# A nanobody interface with uroporphyrinogen III synthase HEM4

The surface that the nanobody covers on uroporphyrinogen III synthase HEM4, an enzyme from Alphaproteobacteria, is formed by two helices, parts of two strands and the adjoining loops. All structures and outcomes described here come from computation, and none has been confirmed by experiment.

Target sequence: MNRKGLSLLMTRPLSAAQRFVDLLPSEMCRELPIIYSPLMEIAPLQGLIDLGGIDAVIFTSGEGVRVASAAQPLRLRAYCVGERTASAACEAGWSAQFVGDTADTLVEALLASRPSGKLLHLHGEYTRGAVAERLSEGGVSCSGQAIYRQALCPLSAEAEAALTAQIPLIVPLFSPRTAAHFDSLCPEKAHLSLIAMSDAVAEAMPRLQSRVRHVSKFPTAEAMAELVCDVAAALLRVETKPPED

Starting nanobody sequence: QVKLEESGGGSVQTGGSLRLTCAASGRTYMINTMGWFRQAPGKEREFVSGINLIDDRTGYADSVKGRFTISRDNAKNTVDLQMNSLKPEDTAIYYCAASRLPELSRSPEKYEYWGQGTQVTVSS

Predicted structure:
Amino acid sequence: MNRKGLSLLMTRPLSAAQRFVDLLPSEMCRELPIIYSPLMEIAPLQGLIDLGGIDAVIFTSGEGVRVASAAQPLRLRAYCVGERTASAACEAGWSAQFVGDTADTLVEALLASRPSGKLLHLHGEYTRGAVAERLSEGGVSCSGQAIYRQALCPLSAEAEAALTAQIPLIVPLFSPRTAAHFDSLCPEKAHLSLIAMSDAVAEAMPRLQSRVRHVSKFPTAEAMAELVCDVAAALLRVETKPPED
Amino acid sequence: QVKLEESGGGSVQTGGSLRLTCAASGRTYMINTMGWFRQAPGKEREFVSGINLIDDRTGYADSVKGRFTISRDNAKNTVDLQMNSLKPEDTAIYYCAASRLPELSRSPEKYEYWGQGTQVTVSS
């Protein structure tokens, strides 16, 4: 336990938060207590995922892969947006193909290739790119099905207590939606060192705008981890006065 | 990365048949086209046949149409080249190639991954 009472507050879904913490040096993890408070969770929707009559699926996120894989045993050809999505689909037993880095690139590739048969885009409740509509208008039969939602979560009991007690907290924020939710939940007098993955993330927090802010130069987990380490090192070197009432 | 390994080469008399197999391993989800090229001594590497892994469309060089058939097995991550009615002119080192591009190309420079090659010899 460090003498400053400094802690790291992680608001990503638990598995992603743990992966991020694994990027930090072991010495830091020993000295810096970590409070987990996922502000979003992935919840499967109740609808049946029936792949009868479907020749291939489209995944635009790893969440879709995990939900579809858990919900039913069939493994089809899967056209994937992003290398991580394709890798996840392959590991789950799908005949995965990386077709593009974005939904736009995937749609362009499939319209050029013109695969036969019926495609099904398995996605979250909120999806962008109109993938199924654009493919169908271009003559590639495709429908869409929402199979999961991203649900906002309250602060964990531990996080709420730490924020209210004004424990000094480093808070890395990775997405505008999570940042906006944190902004709405955070007590006004919390003792924070906020680290934003991008300007868009920082701008999502209008109530916390006047607080000390650090914005990562690169939108990567590695750049965020380096910045967390730098901020923690600086705060642990400086003697911190107790909060005054 | 992607690794490609050819098998099935060898020697055969004119009119004979051989079946080449290319097995892909590693990050195979990154490839969208696969094909066969060949190189005879003193000549440039030339396109033989290819398959688009997205829609299974195939392509053939004019010199092999009707004699060679390319096919794939999704479950085994393999692509086969069935070579029938072989001629001495088919003698070459045959290379398996793969590309991340979603469209077949006859140009070797469009392929990122290559096997070590397998010798096919057709005697008179």

Residues are numbered sequentially along each chain, without an antibody numbering scheme. One target helix presents Glu83, Ala86, Ser87 and Cys90, and the other presents Ala109, Ala112 and Ser113, with Pro115 in the loop beyond. The strands contribute Arg77, Tyr79, Ala96, Gln97 and Phe98.

In the starting design, the nanobody's CDR1 loop lies against the Glu83 helix and the Phe98 strand, CDR2 reaches from Arg77 to Pro115, and CDR3 touches Ala109. Each variant is made from the best design so far and compared with it. Substitutions always refer to the nanobody.

## CDR1 and CDR2 across the helices and strands

The first variant combines Arg27 to Leu and Tyr29 to Arg in CDR1 with Arg57 to Lys in CDR2, and is predicted to diminish binding sharply. In the starting design, Arg27 forms a salt bridge with target Glu83, and Arg57 donates a hydrogen bond to the backbone of target Ser113. Tyr29 rests against target Ala86, Ser87, Cys90 and Ala96, while its backbone hydrogen-bonds to that of Phe98. The variant cannot be placed reliably on the target, so its contacts are unknown and no single substitution can be blamed. It is set aside.

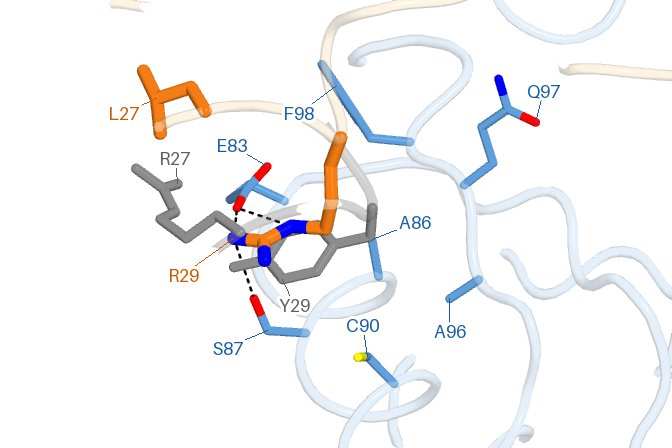
Nanobody Tyr29 to Arg and Arg27 to Leu near target Glu83, Cys90 and Phe98, with old side chains in gray, new ones in orange and target residues in blue. Only one of the repeated predictions is pictured each time, with dashes for its possible hydrogen bonds; a bond that most other predictions lack is treated as absent in the text.

Asp56 to Asn, in CDR2, is expected to leave affinity about the same. The neutral amide gives up the salt bridge with target Arg77 and finds no lasting partner, and nanobody Ile54 loses a backbone hydrogen bond to target Tyr79. Meanwhile, nanobody Ile31 gains a backbone hydrogen bond to target Gln97, and nanobody Arg100 settles against Phe98. These gains may offset the losses, or the salt bridge may be worth little. Asp56 is retained.

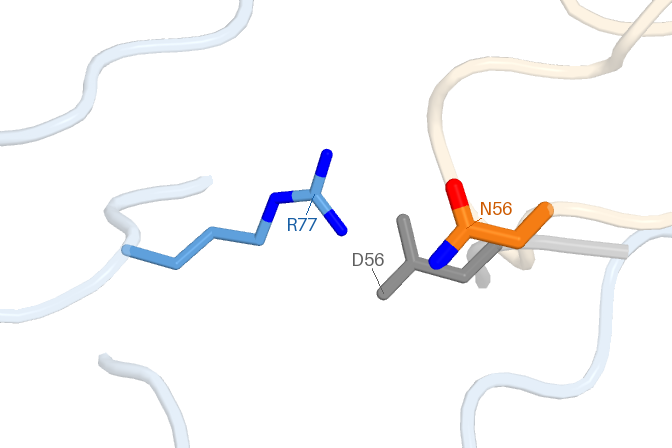
Nanobody Asp56 to Asn beside target Arg77.

Leu53 to Phe, also in CDR2, is computed to be favorable. Both side chains only graze target Arg77 and Gln97, and the Asp56 salt bridge to Arg77 disappears, so the contacts do not explain the gain. The larger ring might help to shape the loop. This variant becomes the best design so far.

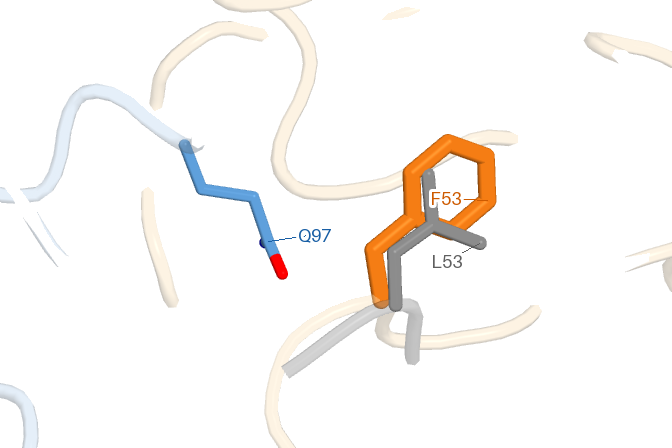
Nanobody Leu53 to Phe near target Gln97.

Tyr29 to Lys, alone, is expected to reduce affinity greatly. The tyrosine ring covers the small side chains of target Ala86, Ser87, Cys90 and Ala96, whereas the lysine variant yields no dependable model of the complex. A flexible, charged chain is probably a poor replacement for a flat ring on this largely nonpolar patch. The same mismatch could account for the earlier result with arginine here. Tyr29 stays.

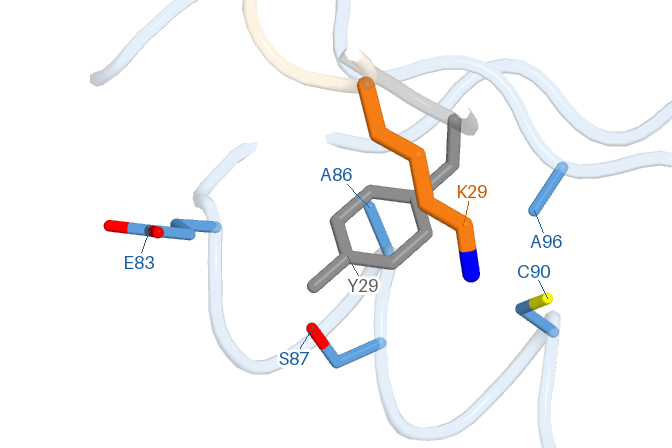
Nanobody Tyr29 to Lys beside target Glu83, Ala86, Ser87, Cys90 and Ala96.

A variant pairing Tyr29 to Phe with Asp56 to Tyr scores level with the best design so far. Phe29 preserves the tyrosine's packing and its backbone hydrogen bond to target Phe98, which suggests that the ring matters more than the hydroxyl. Tyr56 hydrogen-bonds to target Arg77, which Asp56 now only brushes, but nanobody Arg57 loses its bond to the Ser113 backbone. Neither substitution is kept.

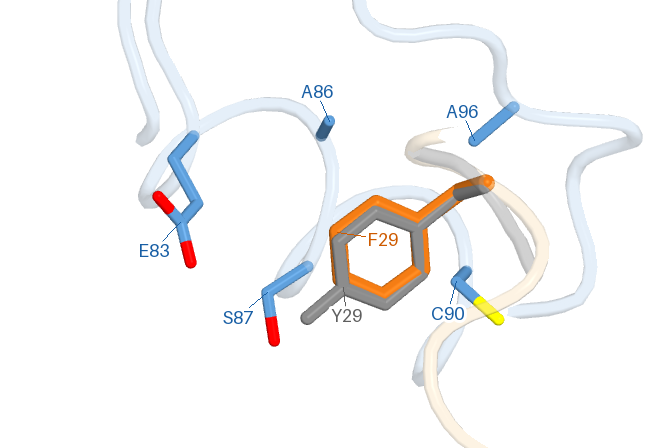
Nanobody Tyr29 to Phe beside target Glu83, Ala86, Ser87, Cys90 and Ala96.

Together, Tyr29 to Leu, Ile54 to Ser and Asp55 to Thr are computed to be strongly unfavorable. Beforehand, Ile54 lies against target Tyr79, Ser113 and Pro115 and makes backbone hydrogen bonds to Arg77 and Tyr79, while Asp55 leans on Ser113. Afterward, the nanobody's position is too uncertain for contacts to be assigned. Losing the ring at position 29 and nonpolar bulk at position 54 may weaken two anchors at once, although the three effects cannot be separated. The variant is discarded.

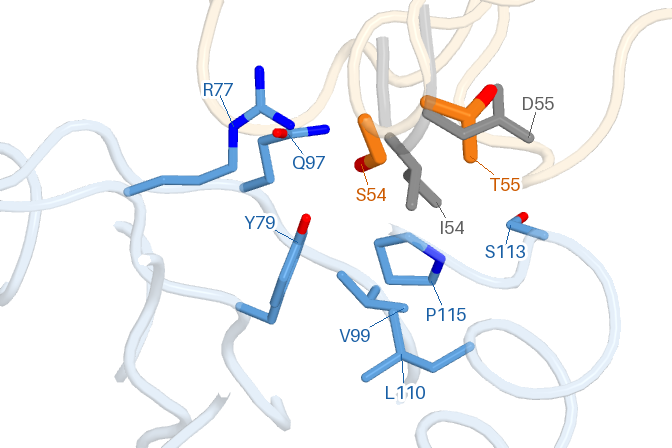
Nanobody Ile54 to Ser and Asp55 to Thr, laid onto the earlier design's pose, near target Arg77, Tyr79, Ser113 and Pro115.

## Polar side chains near Glu83 and Ser113

Arg27 to Leu with Asp55 to Glu is predicted to make little difference to binding. Leu27 abandons the salt bridge to target Glu83 and makes no persistent contact, while the longer Glu55 rests on target Pro115 in place of Ser113. Unless the two effects cancel, the salt bridge contributes little, as is common for ion pairs that compete with water. The pair is not adopted.

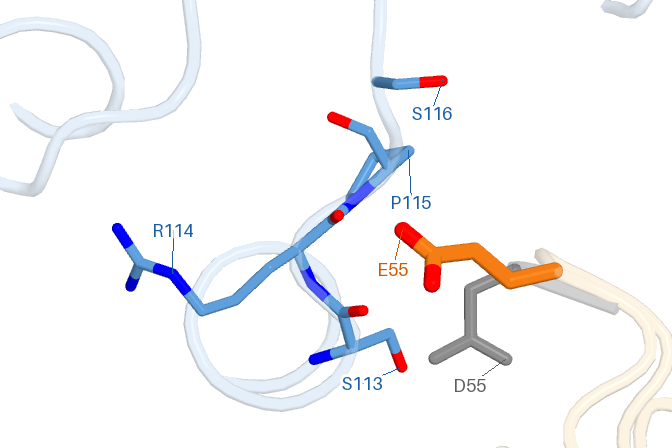
Nanobody Asp55 to Glu beside target Ser113, Arg114, Pro115 and Ser116.

Combining Arg27 to Gly with Arg57 to Tyr is expected to hurt. The salt bridge to target Glu83 and the hydrogen bond to the Ser113 backbone both vanish, and neither new residue keeps hold of the target. Each interaction has been lost in an earlier variant without net cost, so the penalty may come from losing both, or from glycine loosening CDR1. Both arginines remain.

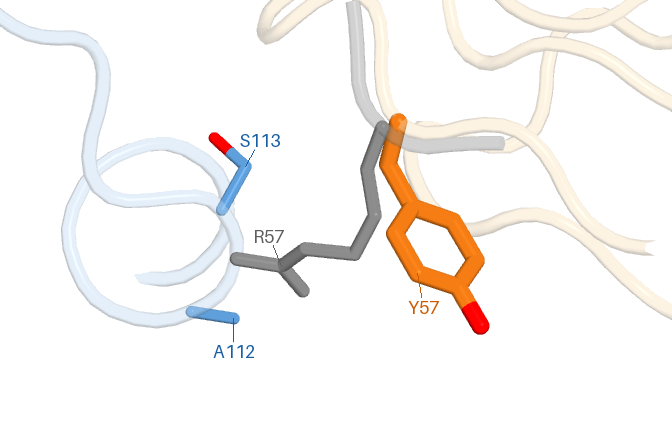
Nanobody Arg57 to Tyr near target Ala112 and Ser113.

## Packing around Ala109, Phe98 and Tyr79

Asp55 to Pro, together with Pro102 to Val in CDR3, is predicted to boost binding. Each new residue keeps its predecessor's partner, Pro55 lying against target Ser113 and Val102 against Ala109. Nanobody Ile54 also gains contact with target Gln97 and a backbone hydrogen bond to Ser113, while losing the one to Arg77. Proline may stiffen CDR2 in a useful shape, and valine may fit the helix surface better, but neither is tested alone. Both are carried forward.

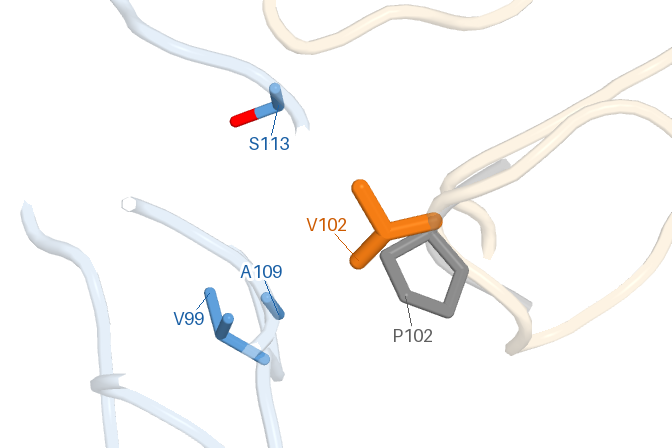
Nanobody Pro102 to Val beside target Val99, Ala109 and Ser113.

With Met30 to Leu in CDR1, the nanobody scores below the best design so far. Leucine touches the same target residues as methionine, Glu83 and Phe98, so no lost partner explains the decline. The unbranched, sulfur-containing chain may simply fit more closely against the aromatic ring. Met30 is retained.

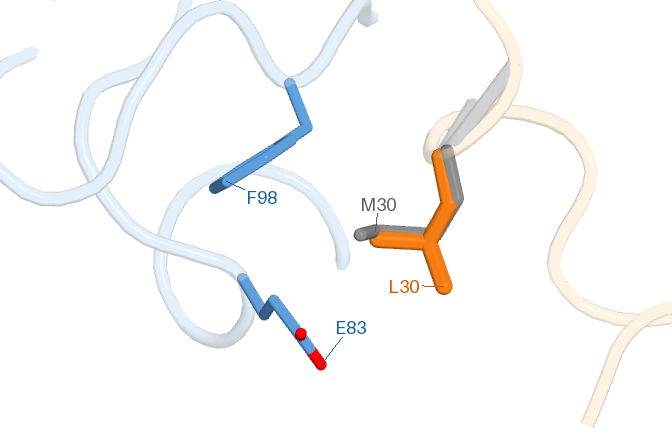
Nanobody Met30 to Leu beside target Glu83 and Phe98.

Met30 to Leu combined with Arg57 to Asp is computed to be unfavorable. Leu30 again meets target Glu83 and Phe98, while Asp57, short and unable to donate a side-chain hydrogen bond, loses the link to the Ser113 backbone. Since Leu30 alone already carries a predicted penalty, the cost of Asp57 is unclear. This variant is also dropped.

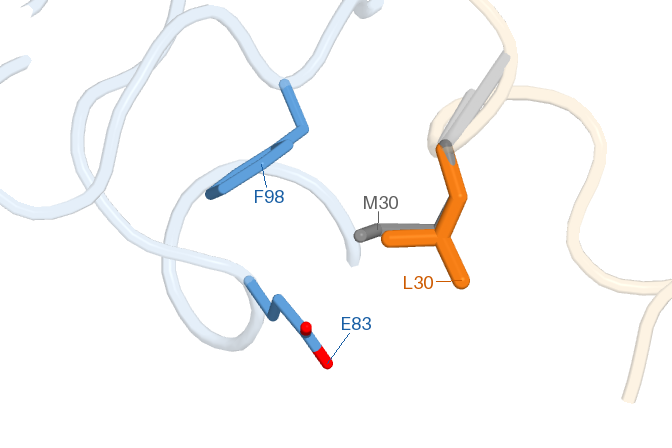
Nanobody Met30 to Leu against target Glu83 and Phe98.

Ile54 to Thr is predicted to diminish binding severely. Threonine still touches target Tyr79 and Pro115 and keeps the backbone hydrogen bond to Ser113, and it replaces packing against Gln97 with a hydrogen bond. That new bond apparently cannot repay the loss of nonpolar surface between an aromatic ring and a proline. This reading also fits the earlier variant containing Ser54. Isoleucine stays.

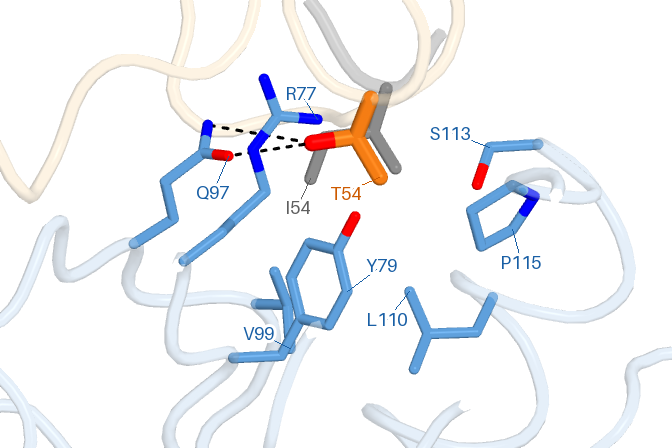
Nanobody Ile54 to Thr among target Tyr79, Gln97, Val99, Leu110, Ser113 and Pro115.

## The margins of the interface

Thr28 to Ile, in CDR1, is expected neither to help nor to hurt. Neither side chain engages the target consistently, even though both neighboring residues do. The substitution is not taken forward on its own.

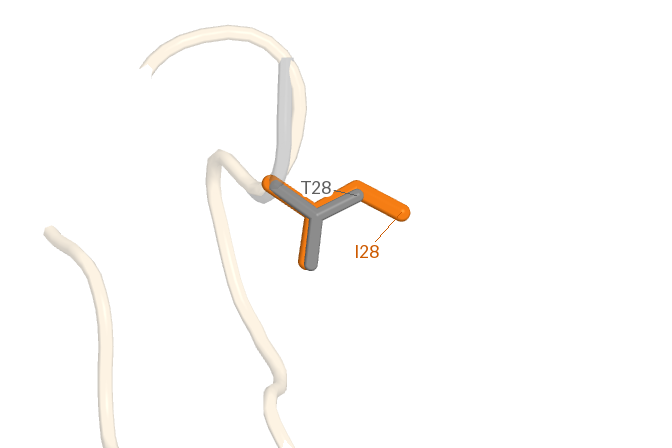
Nanobody Thr28 to Ile, with no target residue close enough to be drawn.

Thr28 to Ile, joined by Asn52 to Ala in CDR2 and Glu103 to Leu in CDR3, is expected to enhance affinity. Positions 28 and 52 have no stable target contact before or after. Glu103 only skims target Ala112, whereas Leu103 sits against both Ala112 and Ser113. A nonpolar chain covering these small helix residues is the likeliest source of the gain, though an indirect effect of Ala52 cannot be excluded. All three substitutions are kept.

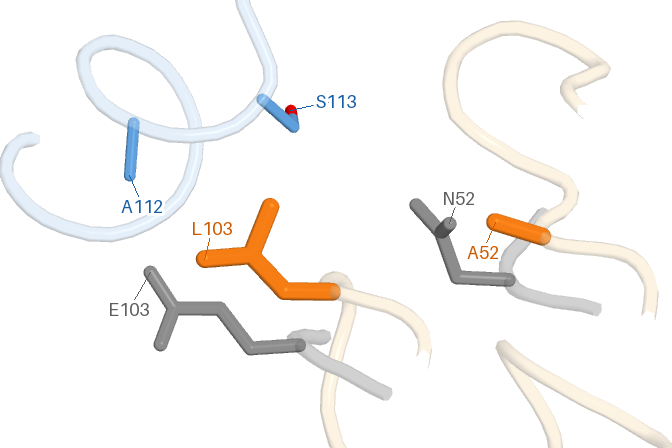
Nanobody Glu103 to Leu and Asn52 to Ala, with target Ala112 and Ser113.

## The assembled interface

This last variant is the best design overall. It carries Thr28 to Ile, Asn52 to Ala, Leu53 to Phe, Asp55 to Pro, Pro102 to Val and Glu103 to Leu. It scores far above the starting design, and its interface is predicted with confidence.

Final nanobody sequence: QVKLEESGGGSVQTGGSLRLTCAASGRIYMINTMGWFRQAPGKEREFVSGIAFIPDRTGYADSVKGRFTISRDNAKNTVDLQMNSLKPEDTAIYYCAASRLVLLSRSPEKYEYWGQGTQVTVSS

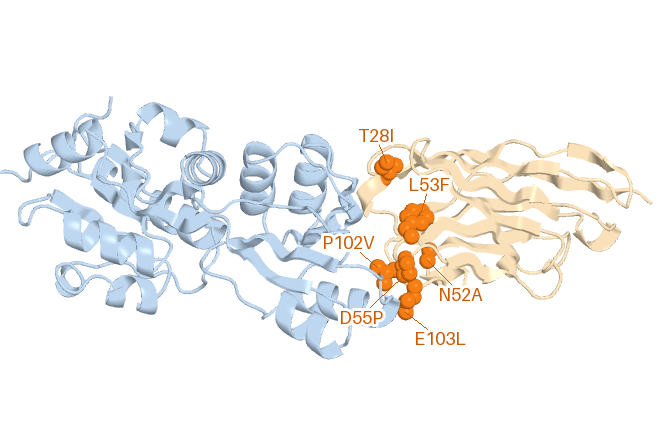
The whole final complex, with the target in pale blue, the nanobody in pale orange and side chains that differ from the start as orange spheres.

The predictions favor a binder with an aromatic ring at position 29 over target Ala86, Ser87, Cys90 and Ala96, methionine at 30 against Phe98, and isoleucine at 54 against Tyr79, Gln97 and Pro115. Nanobody Asn32 hydrogen-bonds to target Gln97 and the Phe98 backbone in both the starting and final designs, but its importance is untested.

Around target Ala109, Ala112 and Ser113, the models favor nonpolar residues, namely Pro55, Val102 and Leu103, although each arrives with other substitutions. Phe53 is also favored, and in the final model its backbone hydrogen-bonds to target Arg77. The salt bridges to target Arg77 and Glu83 appear individually dispensable.

The predictions argue against a long, positively charged side chain at position 29, a small polar one at 54, leucine at 30, and replacing Arg27 and Arg57 together.